The target is YbeY, a bacterial endoribonuclease involved in ribosomal RNA maturation. The binder is a nanobody, numbered sequentially along its chain rather than by an antibody scheme.

Target sequence: MSLSITKRTKKPLPRLSFESMKNKVLGKKYNLSLVFSGDTLMKRLNKKYRKKDYAPNVLSFPIDKEEGEIFISTSVAERESKKFAMSYKSFIGYLFIHGMLHLKGHRHGSKMNRMERELLKSFRLS

Starting nanobody: QVQLVETGGGLVQPGGSLRLSCTASGFTSGFGIMTWYRQAPGKQRELVAVINIFFNKTNYTDSVRGRFTISRDNTKNMVYLQMNSLKPEDTAVYYCNVYGSGSWGQGTQVTVSS

In silico complex, binder last:
């Protein structure tokens, strides 16, 4: 399947067009696994693969040129969206876009910043 | 890794003003979310202000709302914190942070004392 979504948390997922967003950014042929998790799994993954001892909000793992995996912490995202006075839905959408751009090989910078801004607008998240 | 350099701190009297500056080197922020935190001696680091260009949002902790203003100069990759009507309880080391970087600089000391 082109997009697989796994929920490993009891928190409700926002109503986002995840498949449309994935197809726009990565293309229809890209096989993406999207996992929504809590702090414990995110912290373990971050420690194992990035050697950092905290729970991040998003992690991206390329598997093949057209296959990858994204993990998003719903609990970190909820806490951080509150701190930033923005909706949970918009923040999850941002994290997903951000993770997908990293899977495409983009790095932080003006180009990635512009792409994120344009994608957020096109999906009416900003 | 991003490197963060905070400047502009100093000693000021109550009611005074300071403008803090933050330069993030090592990469340009791809998130567009920059924050200011502060930490008083013996206390936990607390959020002060947020600027999020992607969502056109700013936010402030209640104790500084109306007195502090966060702003960004995209041409210079800098973030500012204008602090007006300073109070002794604003005394702290102030840190900027690029959202998601995990890195902290040395901060800049702000001391508000008569």
């Amino acid at each position: 399947m082109s997009l697989s979504i796994t929920k490993r948390t009891k928190k409700p997922l926002p109503r986002l067009s995840f498949e449309s967003m994935k197809n726009k950014v990565l293309g229809k042929k890209y096989n993406l696994s999207l996992v929504f998790s809590g702090d414990t799994l995110m912290k373990r993954l971050n420690k194992k693969y990035r050697k950092k001892d905290y729970a991040p909000n998003v992690l991206s793992f390329p598997i093949d040129k057209e296959e990858g995996e994204i993990f998003i912490s719903t609990s970190v995202a909820e806490r951080e969206s509150k701190k930033f006075a923005m909706s949970y839905k918009s923040f999850i959408g941002y994290l997903f876009i951000h993770g997908m751009l990293h899977l495409k090989g983009h790095r932080h910078g003006s180009k990635m910043n512009r792409m994120e801004r344009e994608l957020l607008k096109s999906f009416r998240l900003s | 890794q991003v490197q963060l350099v905070e400047t502009g701190g100093g000693l000021v009297q109550p009611g005074g003003s300071l403008r803090l500056s933050c330069t993030a080197s090592g990469f340009t922020s791809g998130f567009g979310i920059m924050t200011w935190y502060r930490q008083a001696p013996g206390k936990q680091r607390e959020l002060v202000a947020v600027i999020n260009i992607f969502f056109n949002k700013t936010n402030y902790t209640d104790s500084v709302r109306g007195r502090f203003t966060i702003s960004r100069d995209n041409t210079k990759n800098m973030v500012y914190l204008q602090m007006n009507s300073l109070k002794p309880e604003d005394t702290a080391v102030y840190y900027c942070n690029v959202y998601g970087s995990g890195s902290w600089g040395q901060g800049t000391q702000v001391t508000v004392s008569s």

The site spans a helical stretch of the target around Glu80 to Phe84, the loop holding Met86, helical Phe91 and Tyr94, and another helix carrying Asn113 to Leu120. The nanobody meets it mainly through its three binding loops, CDR1, CDR2 and CDR3. All structures and binding outcomes here are computed by a structure prediction model, and none is measured experimentally. Each round makes substitutions in the working design, the best nanobody so far, and is compared with it.

What happens with T28N + I53N + F54Y, in CDR1 and CDR2?

Prediction: The set is expected to help, and it becomes the working design. Binder Thr28 only grazes target Ser110, whereas Asn28 makes a backbone hydrogen bond to it. Position 53 stays marginal to target Arg117. Binder Tyr54 keeps the phenylalanine's packing against target Tyr94, Glu116, Arg117 and Leu120, and adds hydrogen bonds to Asn113 and Glu116. This round cannot assign the gain to any one substitution.

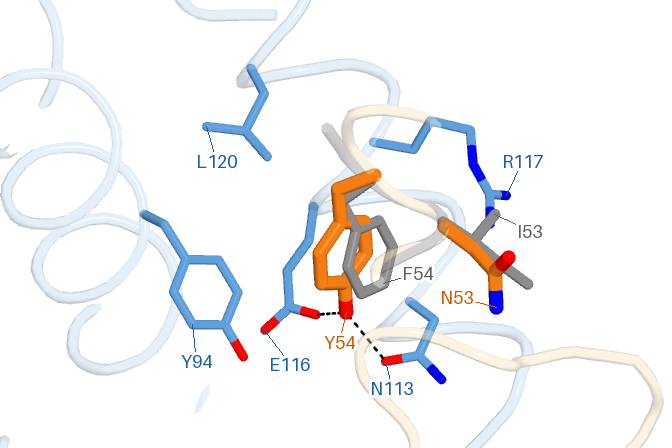
F54Y and I53N near target Tyr94, Asn113, Glu116, Arg117 and Leu120, with old side chains gray, new ones orange and target residues blue. Each close-up shows one of several predicted models, with close polar atoms joined by dashes; the text goes by what most predictions agree on, which may be fewer bonds.

How does F31G + G32A + F55Y fare across the same loops?

Prediction: Predicted affinity decreases sharply, and the set is dropped. Binder positions 31 and 32 remain in faint contact with target Asn113, and Gly31 also brushes Arg117. Compared with Phe55, binder Tyr55 loses target Leu120 but gains hydrogen bonds to Ser90 and the Leu125 backbone. These contacts do not explain so large a fall; moving a glycine may disturb the shape of CDR1.

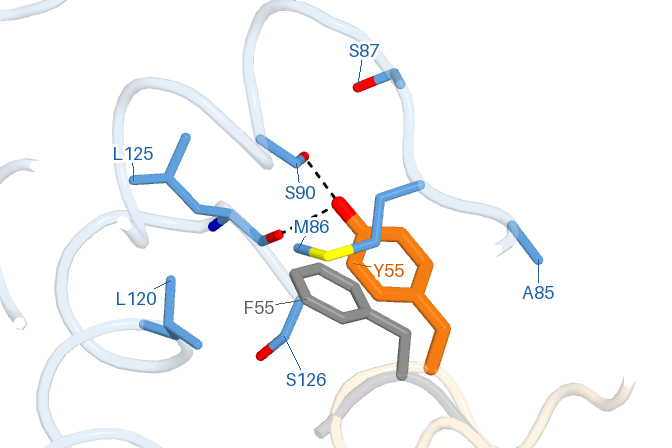
F55Y beside target Met86, Ser90, Leu120, Leu125 and Ser126.

What does Y54L do in CDR2?

Prediction: Leucine is expected to hurt, so Tyr54 stays. Binder Leu54 still rests against target Tyr94 and Arg117, but loses Leu120, Glu116 and the hydrogen bonding. Binder Asn28 also loses its bond to target Ser110, and binder Phe55 its contact with target Leu125. A shorter, branched side chain probably cannot span the surface that a flat ring covers.

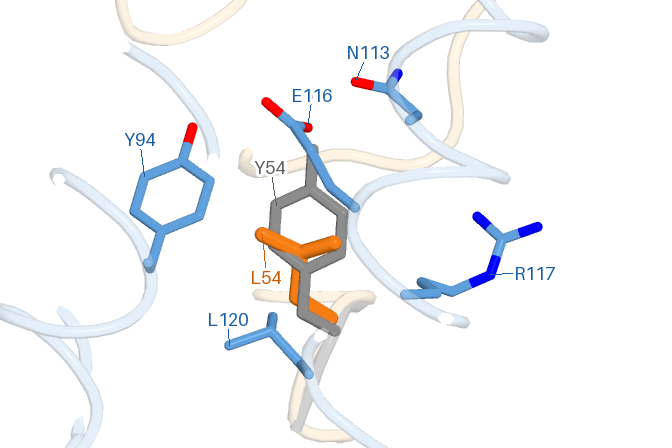
Y54L among target Tyr94, Asn113, Glu116, Arg117 and Leu120.

And Y54F, at the same position?

Prediction: Predicted affinity is essentially unchanged, and the working design keeps tyrosine. Binder Phe54 gives up the hydrogen bonds to target Asn113 and Glu116 while preserving the packing. The ring therefore seems to matter more than the hydroxyl, which suggests that the first round's gain owes more to the other substitutions.

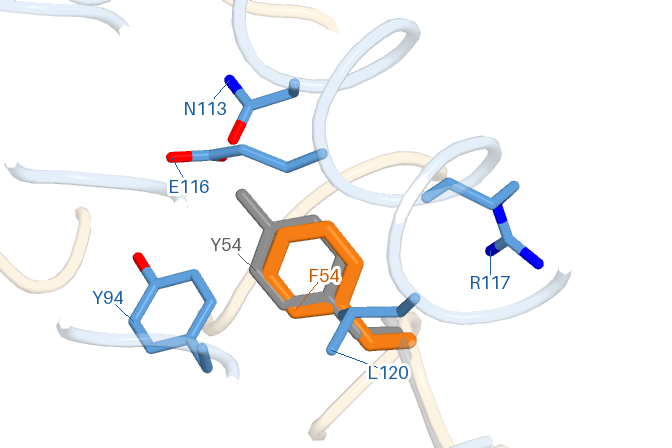
Y54F with target Tyr94, Asn113, Glu116, Arg117 and Leu120.

What comes of G30S in CDR1?

Prediction: Little change in affinity is expected, and serine is not adopted. Binder Gly30 lies at the edge of target Asn113, while Ser30 makes a backbone hydrogen bond to target Arg117. The extra bond brings no evident benefit.

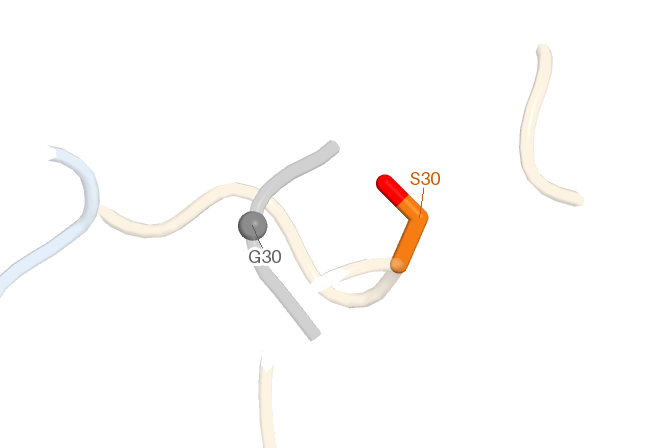
G30S, with the old binder laid onto the new pose and no target residue close enough to be drawn.

How does Y99K affect CDR3?

Prediction: Predicted affinity decreases, and Tyr99 is retained. The binder's tyrosine hydrogen-bonds to target Asn57 and Glu80 and packs against Glu80, Phe84, Phe91 and Tyr94. Lys99 keeps only Phe84, and the bond between binder Asn28 and target Ser110 disappears too. A flexible, charged chain is probably a poor filler for this largely aromatic pocket.

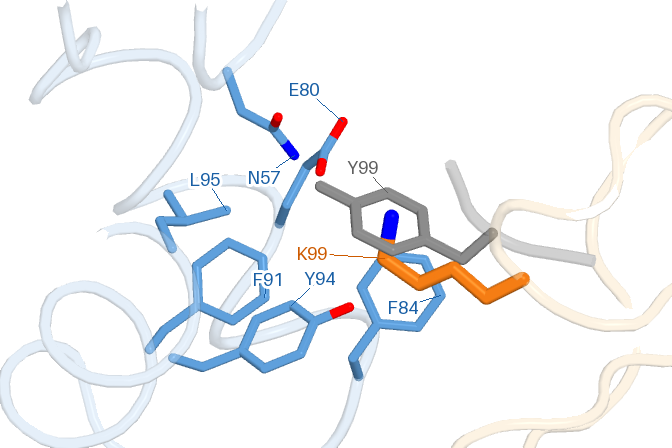
Y99K facing target Asn57, Glu80, Phe84, Phe91 and Tyr94.

What follows from G32L in CDR1?

Prediction: This substitution is expected to hurt badly and is discarded. Binder Gly32 only skims target Asn113, yet with leucine the model cannot place the nanobody reliably. Glycine may permit a backbone shape or a close approach that a side chain prevents. A residue can matter even when it makes little contact.

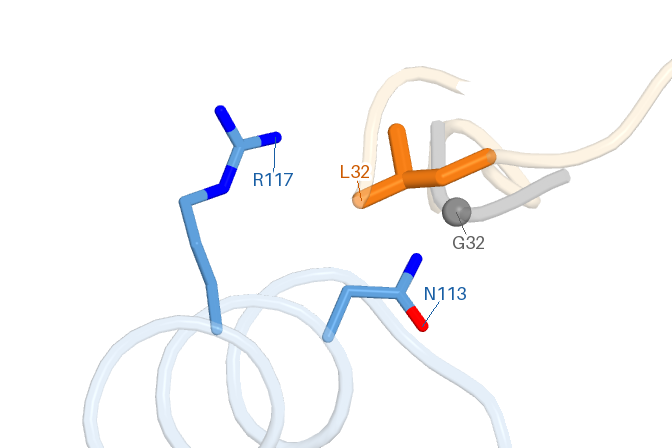
G32L near target Asn113 and Arg117.

What about N28G + G32S + Y99E, in CDR1 and CDR3?

Prediction: A large decrease in affinity is predicted, so nothing carries forward. No trustworthy complex emerges. The set replaces binder Asn28, which bonds to target Ser110, along with binder Gly32 and Tyr99. Glutamate at 99 could be repelled by target Glu80, but the individual effects cannot be separated.

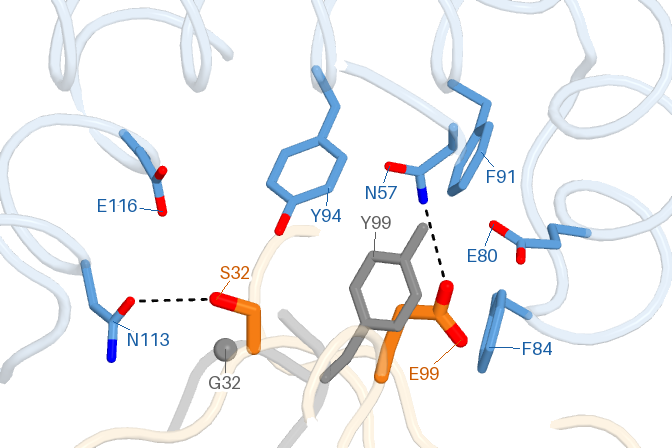
Y99E and G32S with target Glu80, Phe84, Phe91, Tyr94 and Asn113.

How does N28Y + K57W + Y99K, touching all three loops, compare?

Prediction: Predicted affinity falls steeply, and the working design stands. The binding arrangement is too uncertain to read new contacts. Bulky rings replace binder Asn28, beside target Ser110, and binder Lys57, which leans on target Ala85. They may add to the cost already seen for Y99K alone.

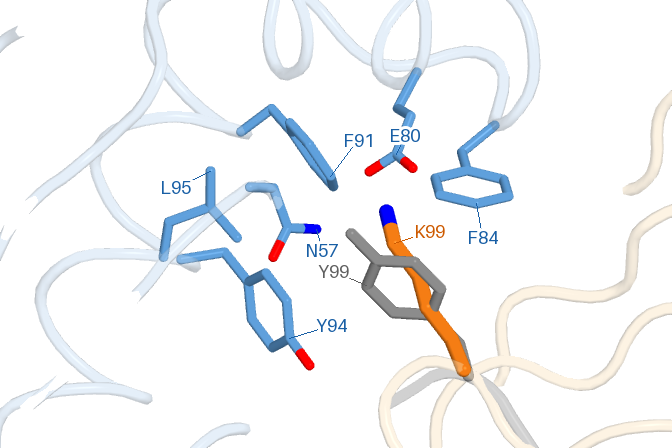
Y99K, with the variant laid onto the earlier design's pose, near target Asn57, Glu80, Phe84, Phe91 and Tyr94.

What happens when F55V + Y99K changes CDR2 and CDR3 together?

Prediction: Predicted affinity holds about level, and the pair is not kept. Binder Val55 retains target Met86 and Ser126 but loses the phenylalanine's reach to Ser90, Leu120 and Leu125. Binder Lys99 touches target Phe84 and this time forms a salt bridge with Glu80. Binder Tyr37 gains a hydrogen bond to target Lys83, while binder Lys57 leaves target Ala85. Valine or these shifted contacts may offset the loss of Tyr99.

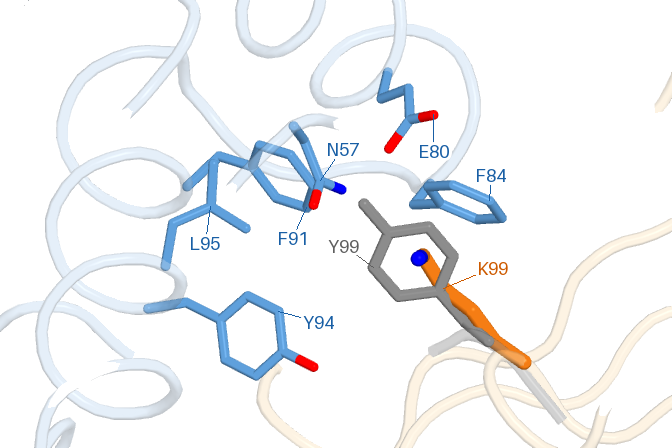
Y99K, made alongside F55V, with target Asn57, Glu80, Phe84, Phe91 and Tyr94.

What does F55V do by itself?

Prediction: Predicted affinity increases, and Val55 joins the working design. The binder's valine again packs only against target Met86 and Ser126, so lost contacts do not explain the gain. Perhaps a compact side chain lets CDR2 settle more comfortably than a ring does. The result fits the idea that valine compensated for Y99K in the previous round.

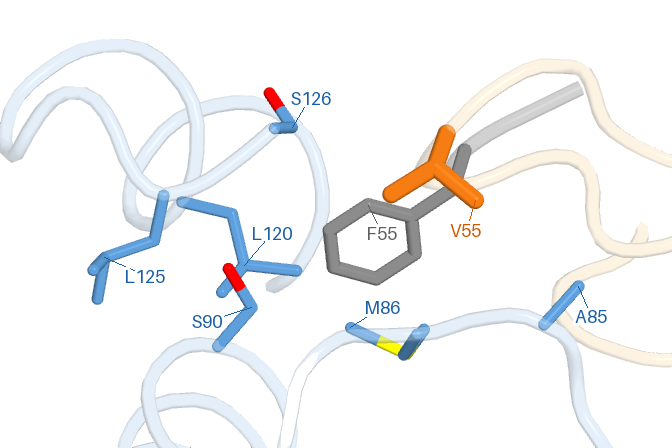
F55V beside target Met86, Ser90, Leu120, Leu125 and Ser126.

How does CDR1 respond to G26S + F31Y?

Prediction: The pair is expected to help and is carried forward. Binder Gly26 has no lasting contact, and Ser26 just reaches target Ser110. Where binder Phe31 only brushes target Asn113 and Arg117, Tyr31 packs against both and against Arg114. A ring with a polar tip plausibly suits this arginine-rich helix face, although neither substitution is tested alone.

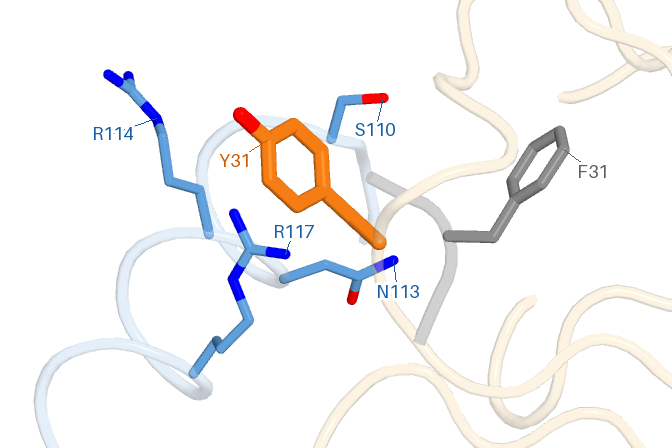
F31Y along target Ser110, Asn113, Arg114 and Arg117.

What is the effect of G30S + V55F, in CDR1 and CDR2?

Prediction: Predicted affinity decreases, so the pair is set aside. Binder Gly30 by now makes the backbone hydrogen bond to target Arg117, and Ser30 merely preserves it. Binder Phe55 adds target Ser90 and Leu125 to the valine's contacts. Given the earlier single substitutions, the returning ring is the likelier cause.

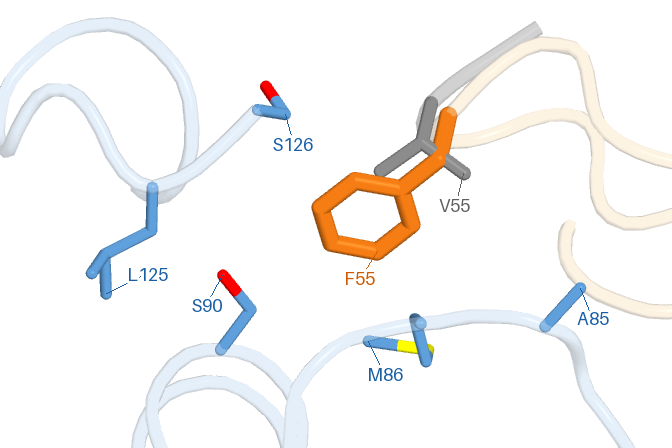
V55F with target Ala85, Met86, Ser90, Leu125 and Ser126.

What results from N28V + G32D + Y54R, in those same loops?

Prediction: The set is expected to hurt greatly and is not adopted. The model finds no dependable way to dock it. Binder Asn28 and Gly32, near target Ser110 and Asn113, are both replaced, and binder position 54 trades its ring for a positive charge near target Arg117. G32D alone might suffice, given the leucine result, but it is not isolated.

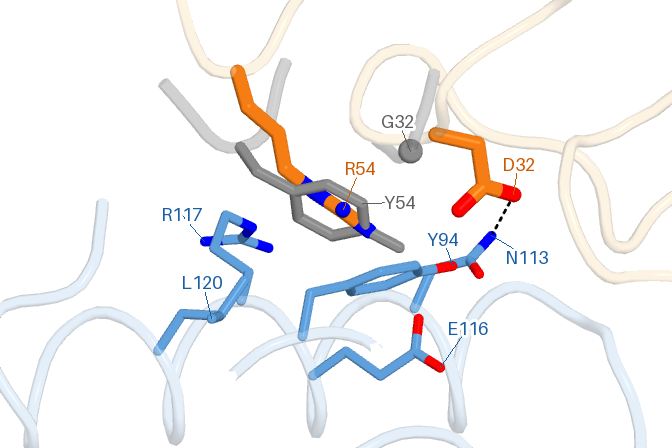
Y54R and G32D near target Tyr94, Asn113, Glu116, Arg117 and Leu120.

And V50I + Y54K, both in CDR2?

Prediction: Predicted affinity drops far below that of the working design, which stays. Again the placement is unreliable. Isoleucine could crowd the contact that binder Val50 makes with target Phe84, and lysine lacks the ring that binder Tyr54 lays against target Tyr94 and Leu120. Either or both may be responsible.

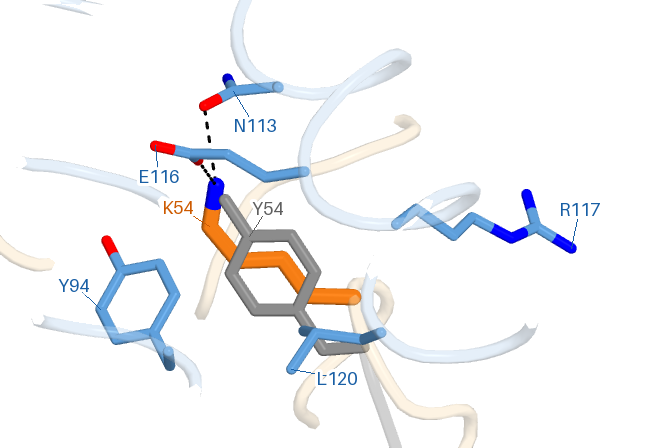
Y54K among target Tyr94, Asn113, Glu116, Arg117 and Leu120.

What does V55F do alone?

Prediction: Predicted affinity decreases markedly, and valine remains. Binder Phe55 keeps target Met86 and Ser126 and regains Ser90, Leu120 and Leu125. This agrees with the reverse substitution: touching more of the target need not mean a better fit. The contacts do not show why the loss is greater than with G30S present.

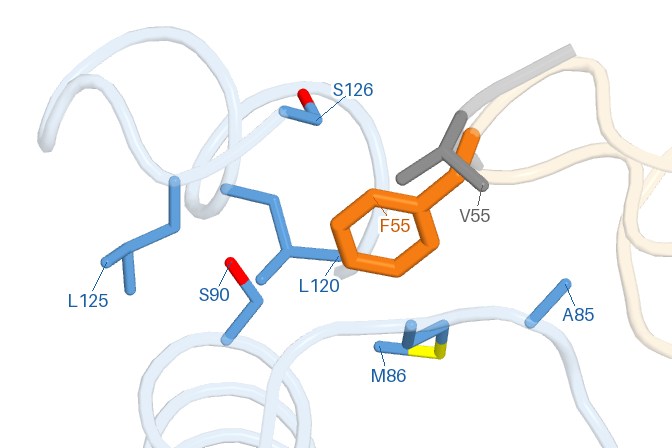
V55F beside target Met86, Ser90, Leu120, Leu125 and Ser126.

How does S26T fare in CDR1?

Prediction: No appreciable change in affinity is expected, and Ser26 stays. Either binder residue only grazes target Ser110, so threonine's extra methyl group probably has little to press against at this rim.

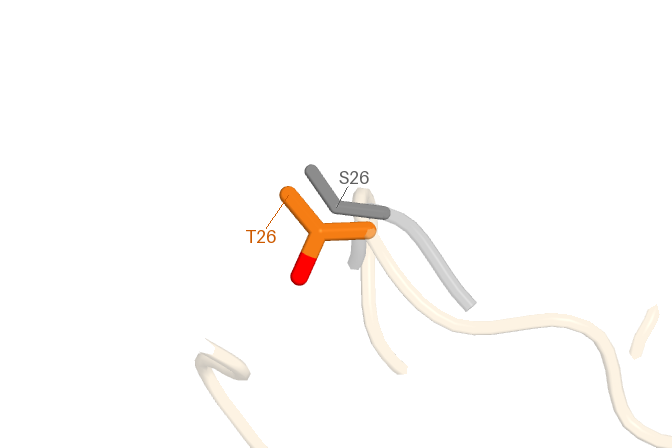
S26T, with no target residue close enough to be drawn.

What about S29F + M34I, also in CDR1?

Prediction: Predicted affinity increases, and both enter the working design. Neither binder position contacts the target steadily before or after, so the interface offers no direct explanation. These hydrophobic side chains may pack within the nanobody and steady CDR1, but their separate contributions are unknown.

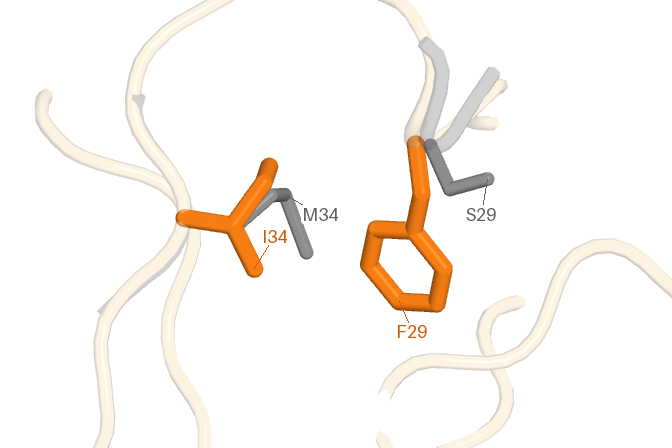
S29F and M34I, with no target residue close enough to be drawn.

What comes of Y31F + Y99L, in CDR1 and CDR3?

Prediction: The pair is expected to hurt, and both tyrosines remain. Binder Phe31 keeps the packing on target Asn113, Arg114 and Arg117. Binder Leu99 still meets target Phe84, Phe91 and Tyr94 but loses Asn57 and Glu80, while binder Thr35 and Leu47 gain contact with target Phe84. The missing polar contacts at 99 are a plausible cause, though Y31F may contribute.

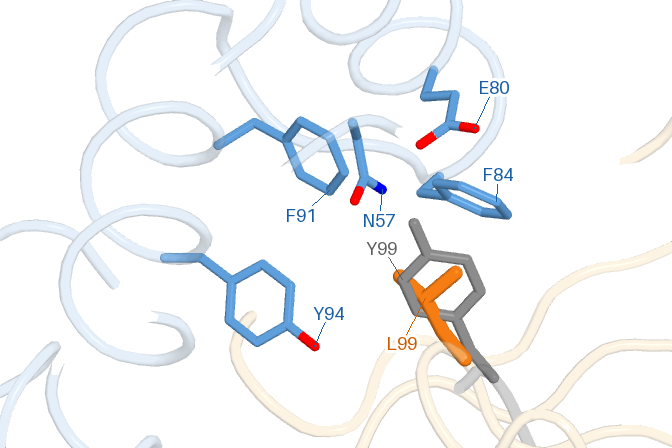
Y99L with target Asn57, Glu80, Phe84, Phe91 and Tyr94.

The best design overall carries G26S + T28N + S29F + F31Y + M34I + I53N + F54Y + F55V. Its predicted affinity is far higher than that of the starting nanobody, and its interface is modelled with confidence.

Final sequence: QVQLVETGGGLVQPGGSLRLSCTASSFNFGYGIITWYRQAPGKQRELVAVINNYVNKTNYTDSVRGRFTISRDNTKNMVYLQMNSLKPEDTAVYYCNVYGSGSWGQGTQVTVSS

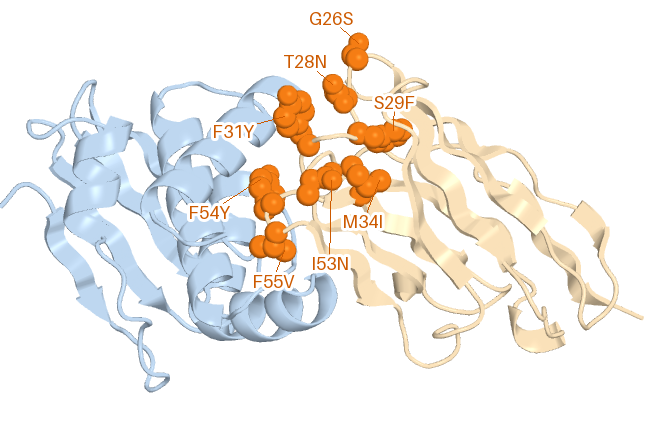
The whole final complex, with the target pale blue, the binder pale orange and side chains that differ from the start as orange spheres.

What does this target want from a binder?

The predictions favor aromatic rings at binder positions 54 and 99. Tyrosine or phenylalanine serves at 54, against target Tyr94, Glu116, Arg117 and Leu120. Tyrosine is preferred at 99, where it both packs among target Phe84, Phe91 and Tyr94 and hydrogen-bonds to Asn57 and Glu80. Binder position 55, beside target Met86, does better with compact valine than with phenylalanine.

In CDR1, the favored design has Tyr31 along the target's Asn113, Arg114 and Arg117, Asn28 at target Ser110, glycine at 32, and hydrophobic residues at 29 and 34. Of these, only the glycine has support from a single substitution. Binder Ile33 and Val50 cover target Phe84, while binder Asn52 and Asn59 bond to the neighboring target backbone.

The predictions argue against a side chain at binder position 32, a bulky ring at 55, and aliphatic or charged replacements at 54 and 99. They also caution against judging a substitution by added contacts alone, since fit and loop shape appear to matter as well.